# Nanobody replacements against a CoA-binding domain-containing protein

The target was a CoA-binding domain-containing protein from the TACK group: MVEVGKVAEDLRPFFEPSSIAVVGASRHVNKAGHVIFKNLAENKRKGLLRAELYPVNPKAKSILGFDCYPSLRRVPGPVELVVIVVPARLVPEIMRDAARKEARAIIIISPGFSEVGNHELEAAVVRIGRDAGMRILGPNCVGVFDP

The starting nanobody, numbered sequentially rather than by an antibody scheme, was: QVQLVESGGGLVQAGDSLRLSCAASGRTSSIKIMAWFRQAPGKEREFVAAINRSGDSTYYADSVRGRFTISKDNAKNTVNLRMNSLKSEDTAIYYCAAGTFDFPPLRGSSYFLNYWGQGTQVTVSS

Co-folded model of the target and the binder:
């Protein structure tokens, strides 16, 4: 039986994460991964984000002054929140890496799921998260936990 | 590429009402959510209220629910905060913020918001 306070604690990694990895972060200004990582990096500089912040991209050594890691497995230390901006077909693989990293929370920015008919891919992503006890926001921005 | 400008702050007495406005300019088509935050001296910036692009979904911090109303004027690209029954605890710098992603459970979390105004001071005297 899940207590009300325990459910609220399970959502804390979204509101007050101690560590964030952005998988699909990019130096290329036209990419969503750039916009998202730049936003988080700037908010960290402003003191609005206290979390450790890790860009993940196999094709970069650094992004906006942060050391970049080729995969989640290579990120030093814990990752509580994983923000995913890779192509939808790669998202299940990233979810499995997040599970191995013991992440608690996932935000999926990537499009290409049920909104374009990829119901099987979306179901796979949801199942991986459920089986690993990870909570998911996305891919649509409206009511991910309570649509 | 988006600029936010707050107005309407001032000094008022407890029990008074005040209306803040936030004008957005620039590439506003990317905005999915607009919000008000506030920061009292020595405290962290805290969520006040949020409204989605269409204006049909609003969200409030418990401390202001029933007293404050957020609304949009889409024709003018403005978001307003009507503050009724003001208390001394409402004294703060009020910031307008906007984001290019709207995650309703995260509307109270400042770290995902892309754009911030300079703030407007509201002082509520007893």
């Amino acid at each position: 039986m899940v207590e009300v306070g325990k459910v609220a604690e399970d959502l804390r990694p979204f509101f007050e994460p101690s560590s964030i990895a952005v998988v699909g972060a990019s130096r290329h200004v036209n990419k969503a991964g750039h916009v998202i990582f730049k936003n988080l990096a700037e908010n960290k500089r402003k003191g609005l984000l206290r979390a450790e912040l890790y860009p993940v991209n196999p094709k970069a050594k650094s992004i906006l002054g942060f050391d970049c890691y080729p995969s989640l497995r290579r990120v030093p230390g814990p990752v509580e929140l994983v923000v995913i901006v890779v192509p939808a077909r790669l998202v299940p693989e990233i979810m499995r890496d997040a599970a191995r990293k013991e992440a608690r929370a996932i935000i999926i920015i990537s499009p290409g799921f049920s909104e374009v008919g990829n119901h099987e891919l979306e179901a796979a992503v949801v199942r991986i998260g459920r089986d690993a006890g990870m909570r998911i926001l996305g891919p649509n921005c409206v009511g991910v936990f309570d649509p | 590429q988006v600029q936010l400008v707050e107005s309407g702050g001032g000094l008022v007495q407890a029990g008074d009402s005040l209306r803040l406005s936030c004008a957005a300019s620039g590439r506003t088509s990317s905005i999915k959510i607009m919000a008000w935050f506030r920061q009292a001296p020595g405290k962290e910036r805290e969520f006040v209220a949020a409204i989605n692009r269409s204006g049909d979904s609003t969200y409030y911090a418990d401390s202001v629910r029933g007293r404050f109303t957020i609304s949009k004027d889409n024709a003018k690209n403005t978001v307003n905060l009507r503050m009724n029954s003001l208390k001394s605890e409402d004294t703060a710098i009020y910031y307008c913020a906007a984001g290019t992603f709207d995650f309703p459970p995260l509307r109270g979390s400042s770290y995902f918001l892309n754009y911030w105004g300079q703030g407007t001071q509201v002082t509520v005297s007893s």

Every structure and binding effect here was predicted by computer, and none was measured.

## Step 1: Asp102Tyr/Leu106Asp/Tyr111Trp/Phe112Tyr

We began with four replacements in the binder's CDR3 loop, together predicted to be very harmful. In the parent, our best design so far, Leu106 lay against target Phe14, Phe15 and Leu137, and Tyr111 nestled among neighbouring hydrophobic residues. Phe112's backbone hydrogen-bonded to target Asn39, while Asp102 only grazed the surface. The variant had no reliable pose. Aspartate seems ill suited to so greasy a site, but no single replacement could be blamed.

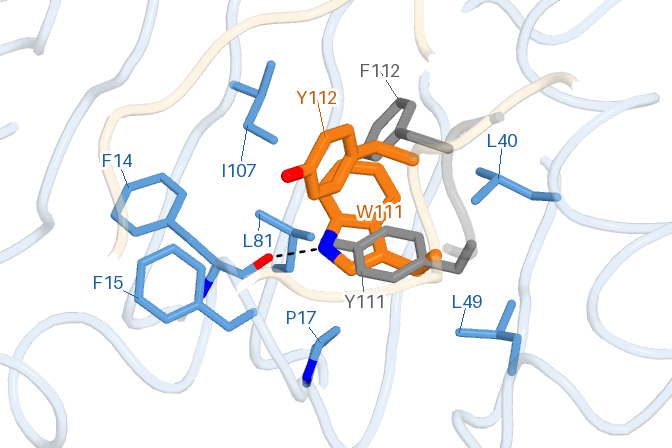
Tyr111Trp and Phe112Tyr near target Phe14, Phe15, Leu40 and Ile107, with old side chains gray, new ones orange and target residues blue. Each close-up shows one of several predicted models, with close polar atoms joined by dashes; the text goes by what most predictions agree on, which may be fewer bonds.

## Step 2: Tyr111Asn

This replacement was expected to reduce affinity. The tyrosine had packed against target Phe14, Phe15, Pro17, Leu40 and Leu49, hydrogen-bonding to the Phe14 backbone and, through its own backbone, to Asn43. With asparagine, the binder could not be placed confidently. Presumably a short, polar side chain could not fill that pocket.

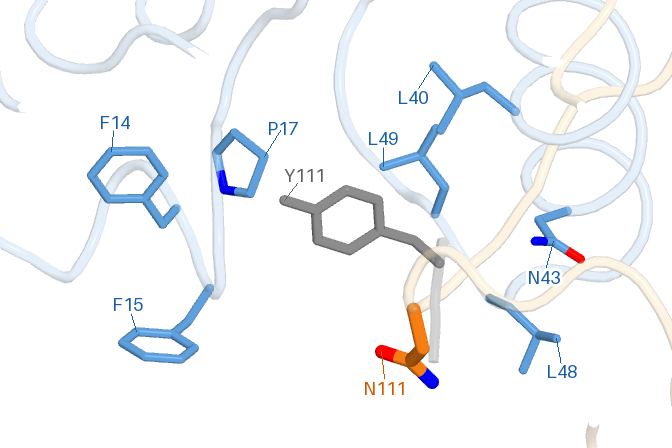
Tyr111Asn laid onto the parent's pose, near target Phe14, Phe15, Pro17, Leu40 and Leu49.

## Step 3: Ser110Leu

Next door, leucine proved inferior by the score. The serine had only brushed target Asn43 and Leu48, and the variant gave no trustworthy pose, so the contacts left the loss unexplained.

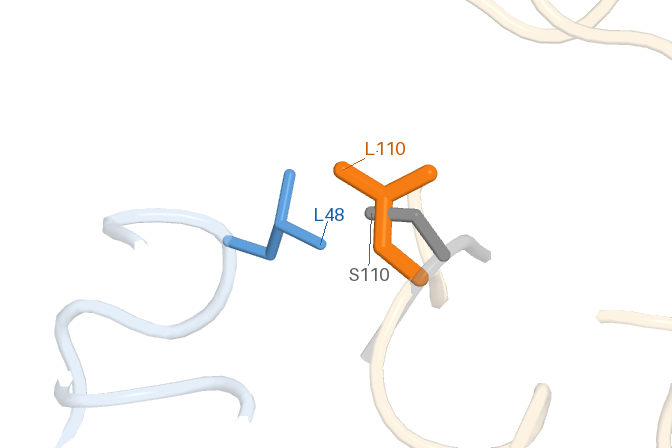
Ser110Leu laid onto the parent's pose, beside target Leu48.

## Step 4: Pro105Tyr/Asn114Ala

This CDR3 pair was predicted to stabilize the complex, and it gave us a new parent. Where proline had packed only on target Leu137, tyrosine also reached Leu11 and Phe15. Alanine largely gave up the asparagine's contact with target Asn39.

The pose shifted too. Binder Phe101 gained target Phe145 and framework Trp116 hydrogen-bonded to target Asn43, while Phe112 lost its backbone bond to Asn39. A broad ring on a hydrophobic surface was a plausible benefit, although neither replacement was tried alone.

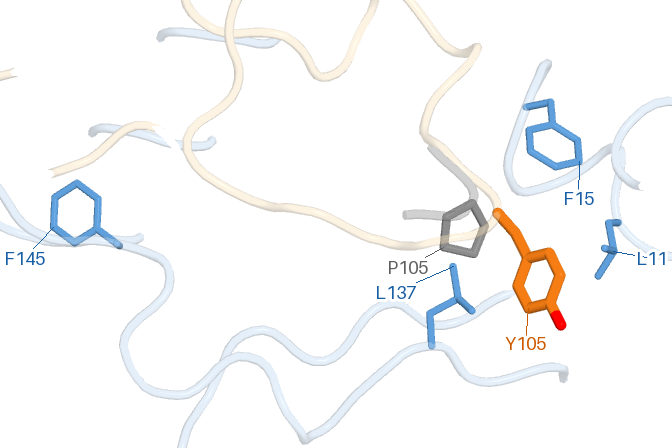
Pro105Tyr with target Leu11, Phe15, Leu137 and Phe145.

## Step 5: Leu106Trp

Tryptophan here was predicted to destabilize the complex severely. Leucine had fitted against target Phe14, Phe15 and Leu137, and no dependable pose survived its replacement. Both side chains are hydrophobic, so the likely difficulty was the bulk of the indole ring.

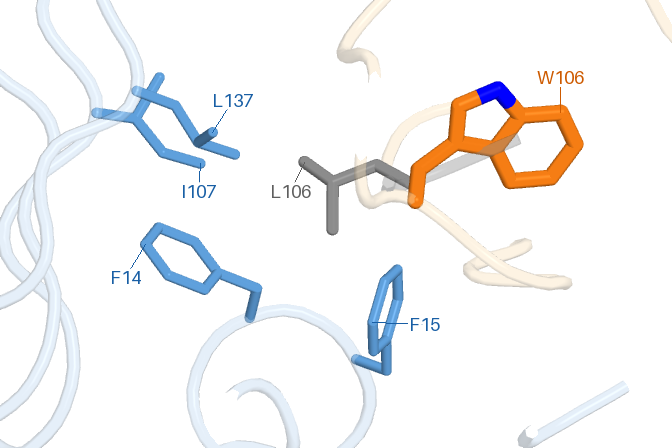
Leu106Trp with target Phe14, Phe15, Ile107 and Leu137.

## Step 6: Thr100Arg/Phe101Leu/Ser109Gly/Leu113Phe

By the score, this CDR3 combination was far inferior. Phe101 had covered target Ile36, Ile109 and Phe145, and Leu113 had bonded through its backbone to target Asn43. Thr100 and Ser109 had made only glancing contacts. Losing the ring at 101 may have mattered, but with four replacements and an uncertain pose, we could not tell.

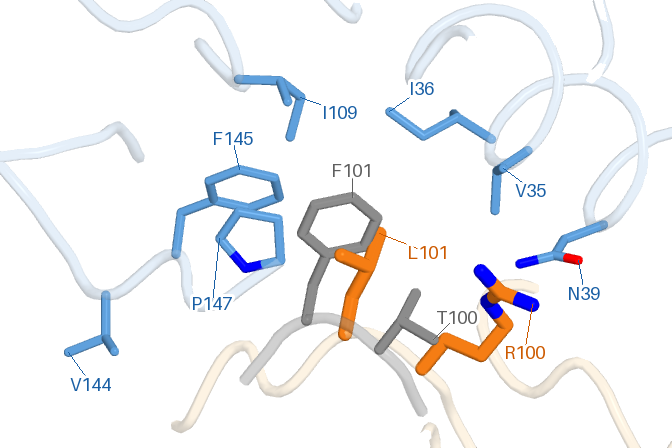
Phe101Leu and Thr100Arg near target Val35, Ile36, Ile109 and Phe145.

## Step 7: Ser110Leu

On the current parent, this replacement was predicted to be harmless, though no improvement, and it was not kept. Leucine packed on target Leu48, which serine had scarcely reached. Binder Leu106 and Ser109 also gained packing, but Phe101 lost target Ile109, and Tyr105 lost Leu11 and Phe15. The gains and losses may have cancelled.

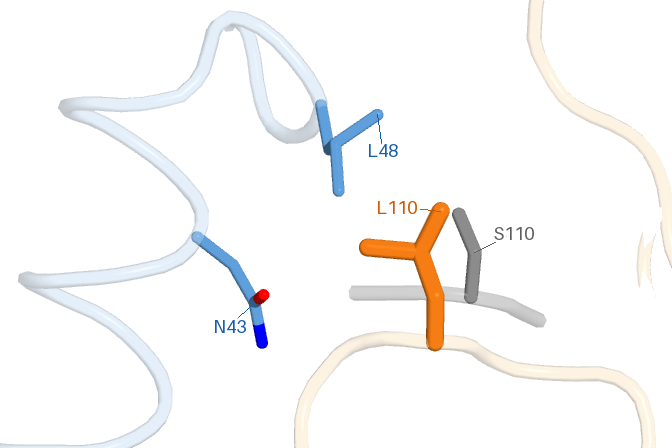
Ser110Leu beside target Asn43 and Leu48.

## Step 8: Gly108Arg

Arginine at this CDR3 position was expected to enhance affinity, and we carried it forward. Neither residue touched the target steadily, and binder Phe101 even lost target Phe145, so the contacts did not account for the gain. Replacing a flexible glycine might have steadied the loop.

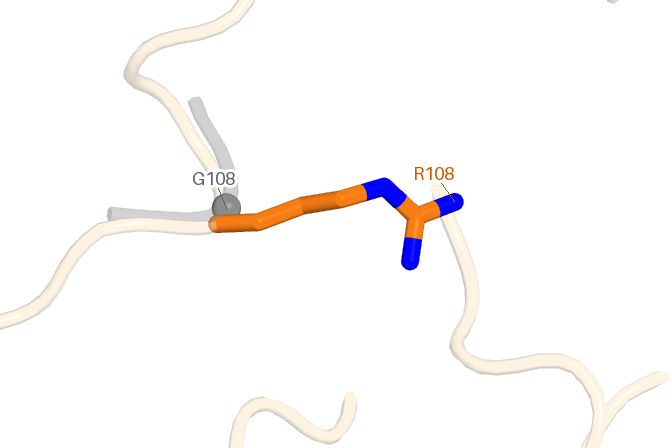
Gly108Arg, with no target residue close enough to be drawn.

## Step 9: Leu113Tyr

A large drop in affinity was expected from this replacement. Both residues made the same backbone hydrogen bond to target Asn43, but the pose moved. Binder Tyr111 gained a bond to the backbone of target Phe15, while Phe101 lost target Ile109 and Phe103 lost Ile107 and Leu137. The cost probably lay in that lost packing.

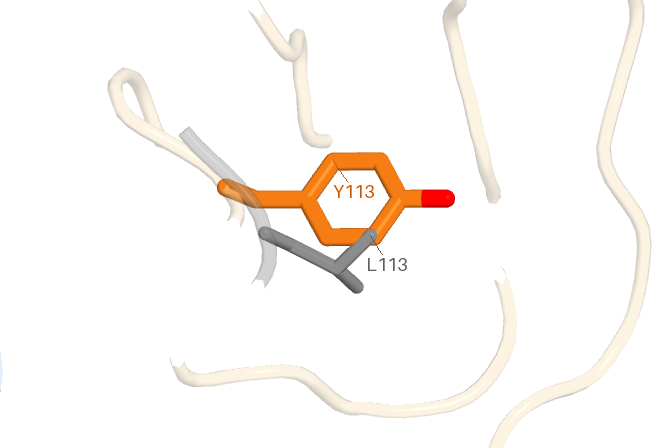
Leu113Tyr, with no target residue near enough to show.

## Step 10: Thr100Glu

Glutamate was predicted to be neutral, and the parent stayed. Threonine had made no steady contact, and glutamate merely skimmed target Val35, which offered its charge no partner.

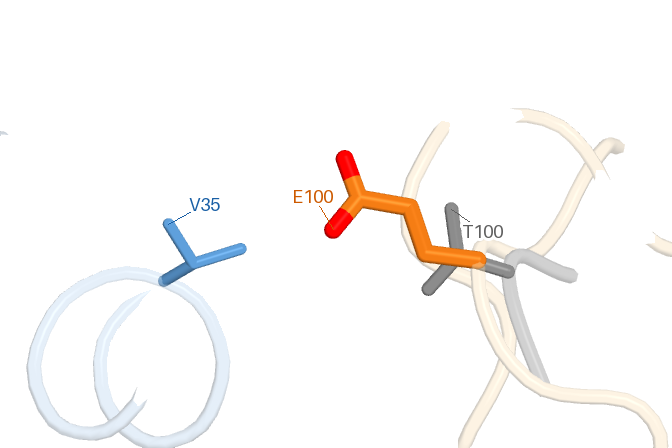
Thr100Glu beside target Val35.

## Step 11: Phe103Glu

This CDR3 replacement was predicted to be highly harmful. The ring had spread over target Ile107, Ile109, Leu137, Gly138 and Pro139, a nonpolar patch of strands and loops. The variant had no convincing pose. In this parent, the ring seemed to provide packing that a carboxylate could not.

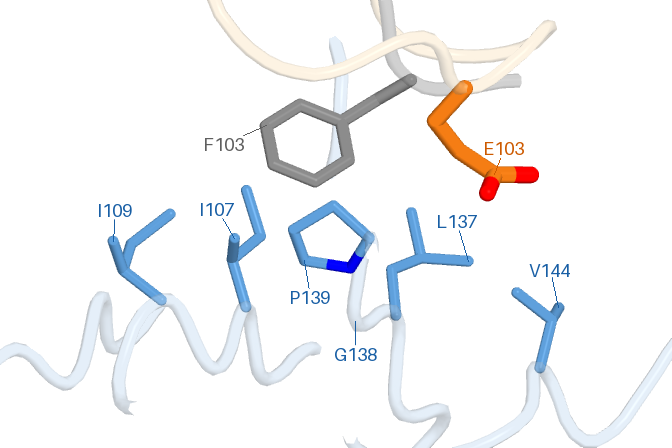
Phe103Glu with target Ile107, Ile109, Leu137, Gly138 and Pro139.

## Step 12: Leu113Met

Methionine was superior by the score and entered the parent. The backbone bond to target Asn43 persisted, and binder Ser110 now packed on target Leu48. Since the methionine side chain added no contact, its effect was probably indirect.

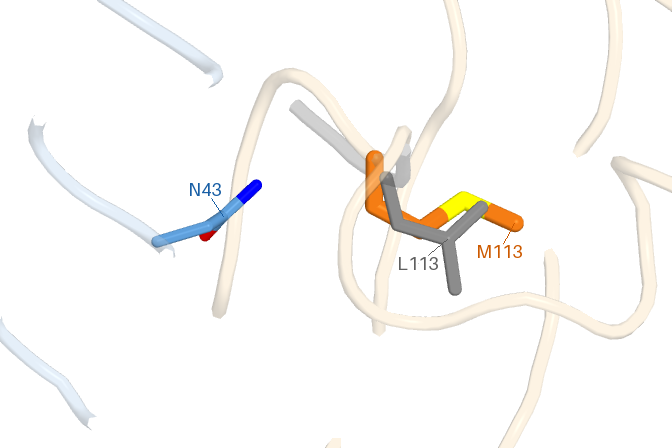
Leu113Met beside target Asn43.

## Step 13: Thr100Glu/Phe103Glu/Ser109Ile/Ser110Leu

Together, these four were predicted to be helpful, and all were kept. The pose shifted, and Glu103 made no steady contact where phenylalanine had covered the nonpolar patch. Binder Tyr105 left target Leu11 and Phe15, packed on Gly138 and hydrogen-bonded to the backbone of Ile108. Binder Phe101 traded target Ile109 for Val35, which Glu100 also met. The binder's new Ile109 packed on target Phe15, which serine had barely reached, and Leu110 retained the contact with target Leu48.

Why was Glu103 tolerable now? Perhaps because it stayed off the patch while Tyr105 took over part of it. Three of these replacements had brought no gain alone on earlier parents, and none could be credited individually.

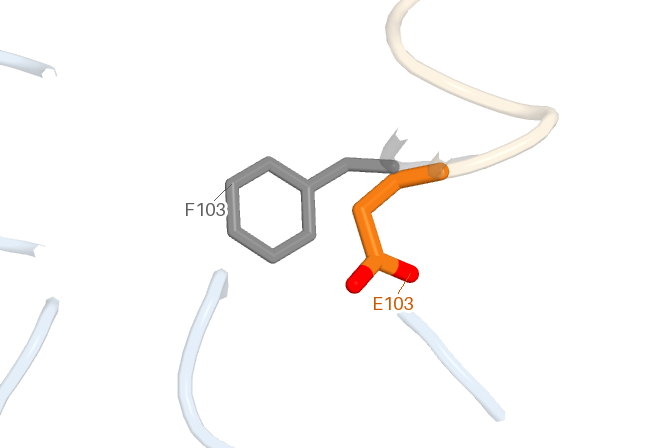
Phe103Glu, with the old binder laid onto the new pose and no target residue close enough to be drawn.

## Step 14: Tyr111Asn

In this parent, asparagine was predicted to destabilize the complex greatly. It preserved the backbone bond to target Asn43 but lost the bond to Phe14 and all the ring's packing, which by then included target Ile20. Apparently the backbone could not make up for an emptied pocket.

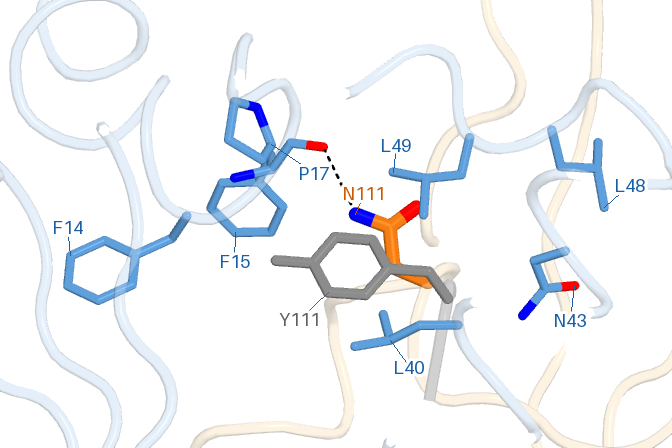
Tyr111Asn with target Phe14, Phe15, Pro17, Leu40, Asn43 and Leu49.

## Step 15: Phe112Met

We saw a predicted reduction in affinity with methionine. By now Phe112 had regained its backbone bond to target Asn39 and packed on Leu40, Val83 and Ile107. Methionine lost that bond and only brushed target Ile36, Asn39, Leu40 and Asn43. A rigid, flat ring probably filled this space better than a flexible chain.

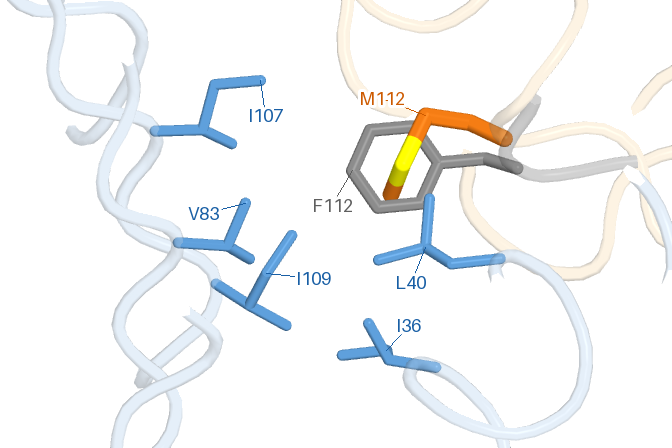
Phe112Met with target Ile36, Leu40, Val83 and Ile107.

## Step 16: Met113Tyr

This time tyrosine was predicted to stabilize the complex, and it joined the parent. The backbone bond to target Asn43 remained and binder Glu100 lost its packing on Val35, neither of which explained the gain. The contrast with step 9 may reflect the rearranged loop, which no longer depended on Phe103.

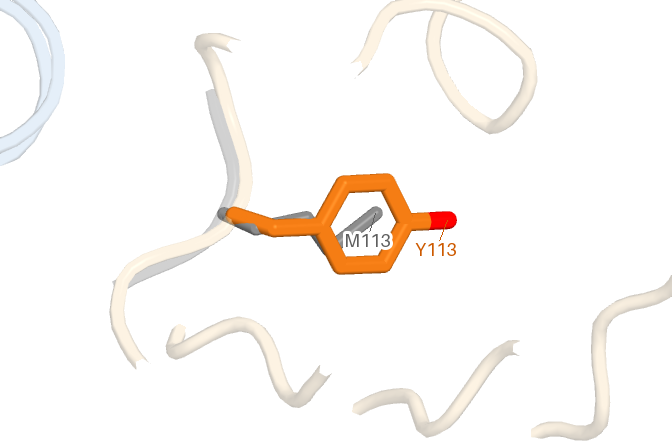
Met113Tyr, with no target residue within drawing distance.

## Step 17: Leu106Thr/Ile109Leu/Leu110Met/Phe112Thr

These replacements were expected to reduce affinity sharply. Leu106 had come to rest on target Ile107 and Ile109, which threonine hardly reached. Thr112 kept the backbone bond to target Asn39 but lost the ring's packing on Leu40, Ile107 and Ile109. Binder Leu109 added target Phe14 to its Phe15 contact, and Met110 stayed on target Leu48.

Elsewhere, binder Glu100 gained a salt bridge to target Lys38, and framework Arg45 lost Leu48. The two small, polar threonines were the likeliest cause, though neither was tested alone.

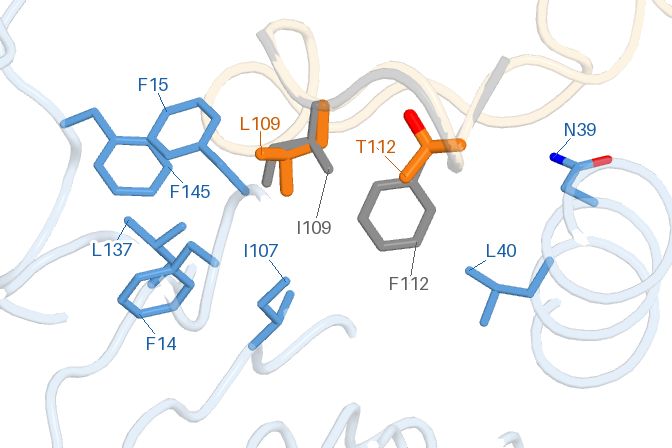
Phe112Thr and Ile109Leu near target Phe14, Phe15, Leu40 and Ile107.

## Step 18: Ala114Val

Valine was inferior by the score. It kept alanine's backbone hydrogen bond to target Lys46 and added packing on Asn39 and Glu42, while binder Glu100 paired with target Lys38. However, binder Arg45 lost target Leu48, Phe101 lost Val35, and Phe112 lost its bond to Asn39. The branched side chain may have nudged its neighbours out of place.

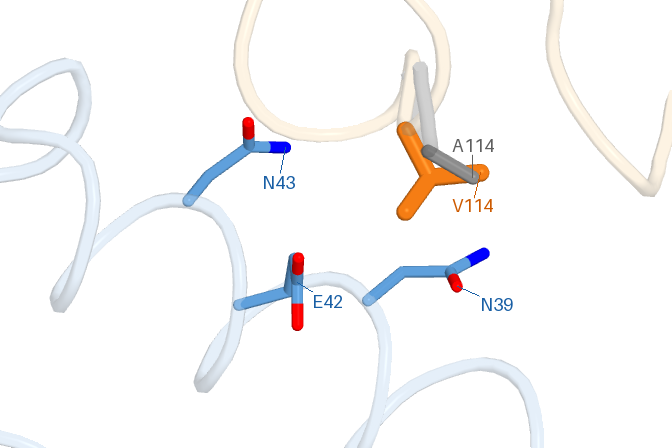
Ala114Val with target Asn39, Glu42 and Asn43.

## The overall best design

The best design came from step 16 and was far superior to the start by the score, with a confidently predicted interface. It carried Thr100Glu/Phe103Glu/Pro105Tyr/Gly108Arg/Ser109Ile/Ser110Leu/Leu113Tyr/Asn114Ala, all in CDR3.

Its sequence was: QVQLVESGGGLVQAGDSLRLSCAASGRTSSIKIMAWFRQAPGKEREFVAAINRSGDSTYYADSVRGRFTISKDNAKNTVNLRMNSLKSEDTAIYYCAAGEFDEPYLRRILYFYAYWGQGTQVTVSS

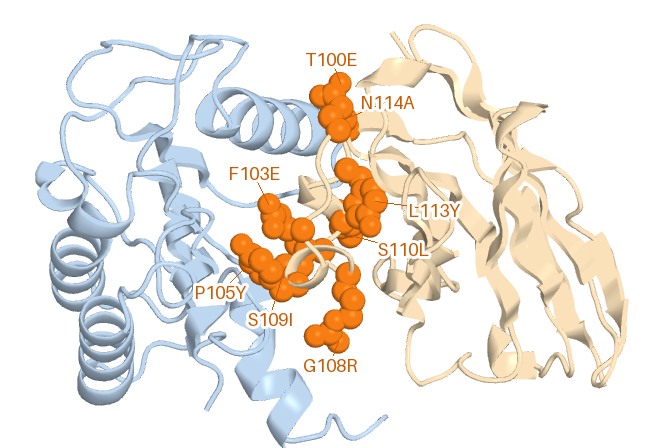
The final complex, with the target pale blue, the binder pale orange and side chains that differ from the start as orange spheres.

## What this target wants from a binder

The predictions favored a CDR3 that covered the target's hydrophobic surface with well-fitted side chains. The clearest preferences were for tyrosine at binder position 111, filling the pocket around target Phe14 and Leu40, and phenylalanine at 112, against target Leu40, Ile107 and Ile109. A medium-sized leucine suited position 106.

Around that core, binder Phe101 covered target Val35 and Ile36, and Tyr105 covered Leu137 through Pro139. Binder Arg108 and Ile109 met target Phe15, while Leu110 joined framework Arg45 and Trp116 on target Leu48. The backbone of binder residues 111 to 114 hydrogen-bonded to target Asn39, Asn43 and Lys46, and framework Glu44 formed a salt bridge with target Arg50.

The predictions argued against shrinking the rings at binder positions 111 and 112, and against tryptophan at 106 or valine at 114. Designs with a polar residue at 106 also fared badly, though always alongside other replacements. At 103, 110 and 113, the preference depended on the rest of the loop. Above all, the predictions disfavored stripping packing from the nonpolar patch around target Ile107 and Leu137 unless other side chains moved in to cover it.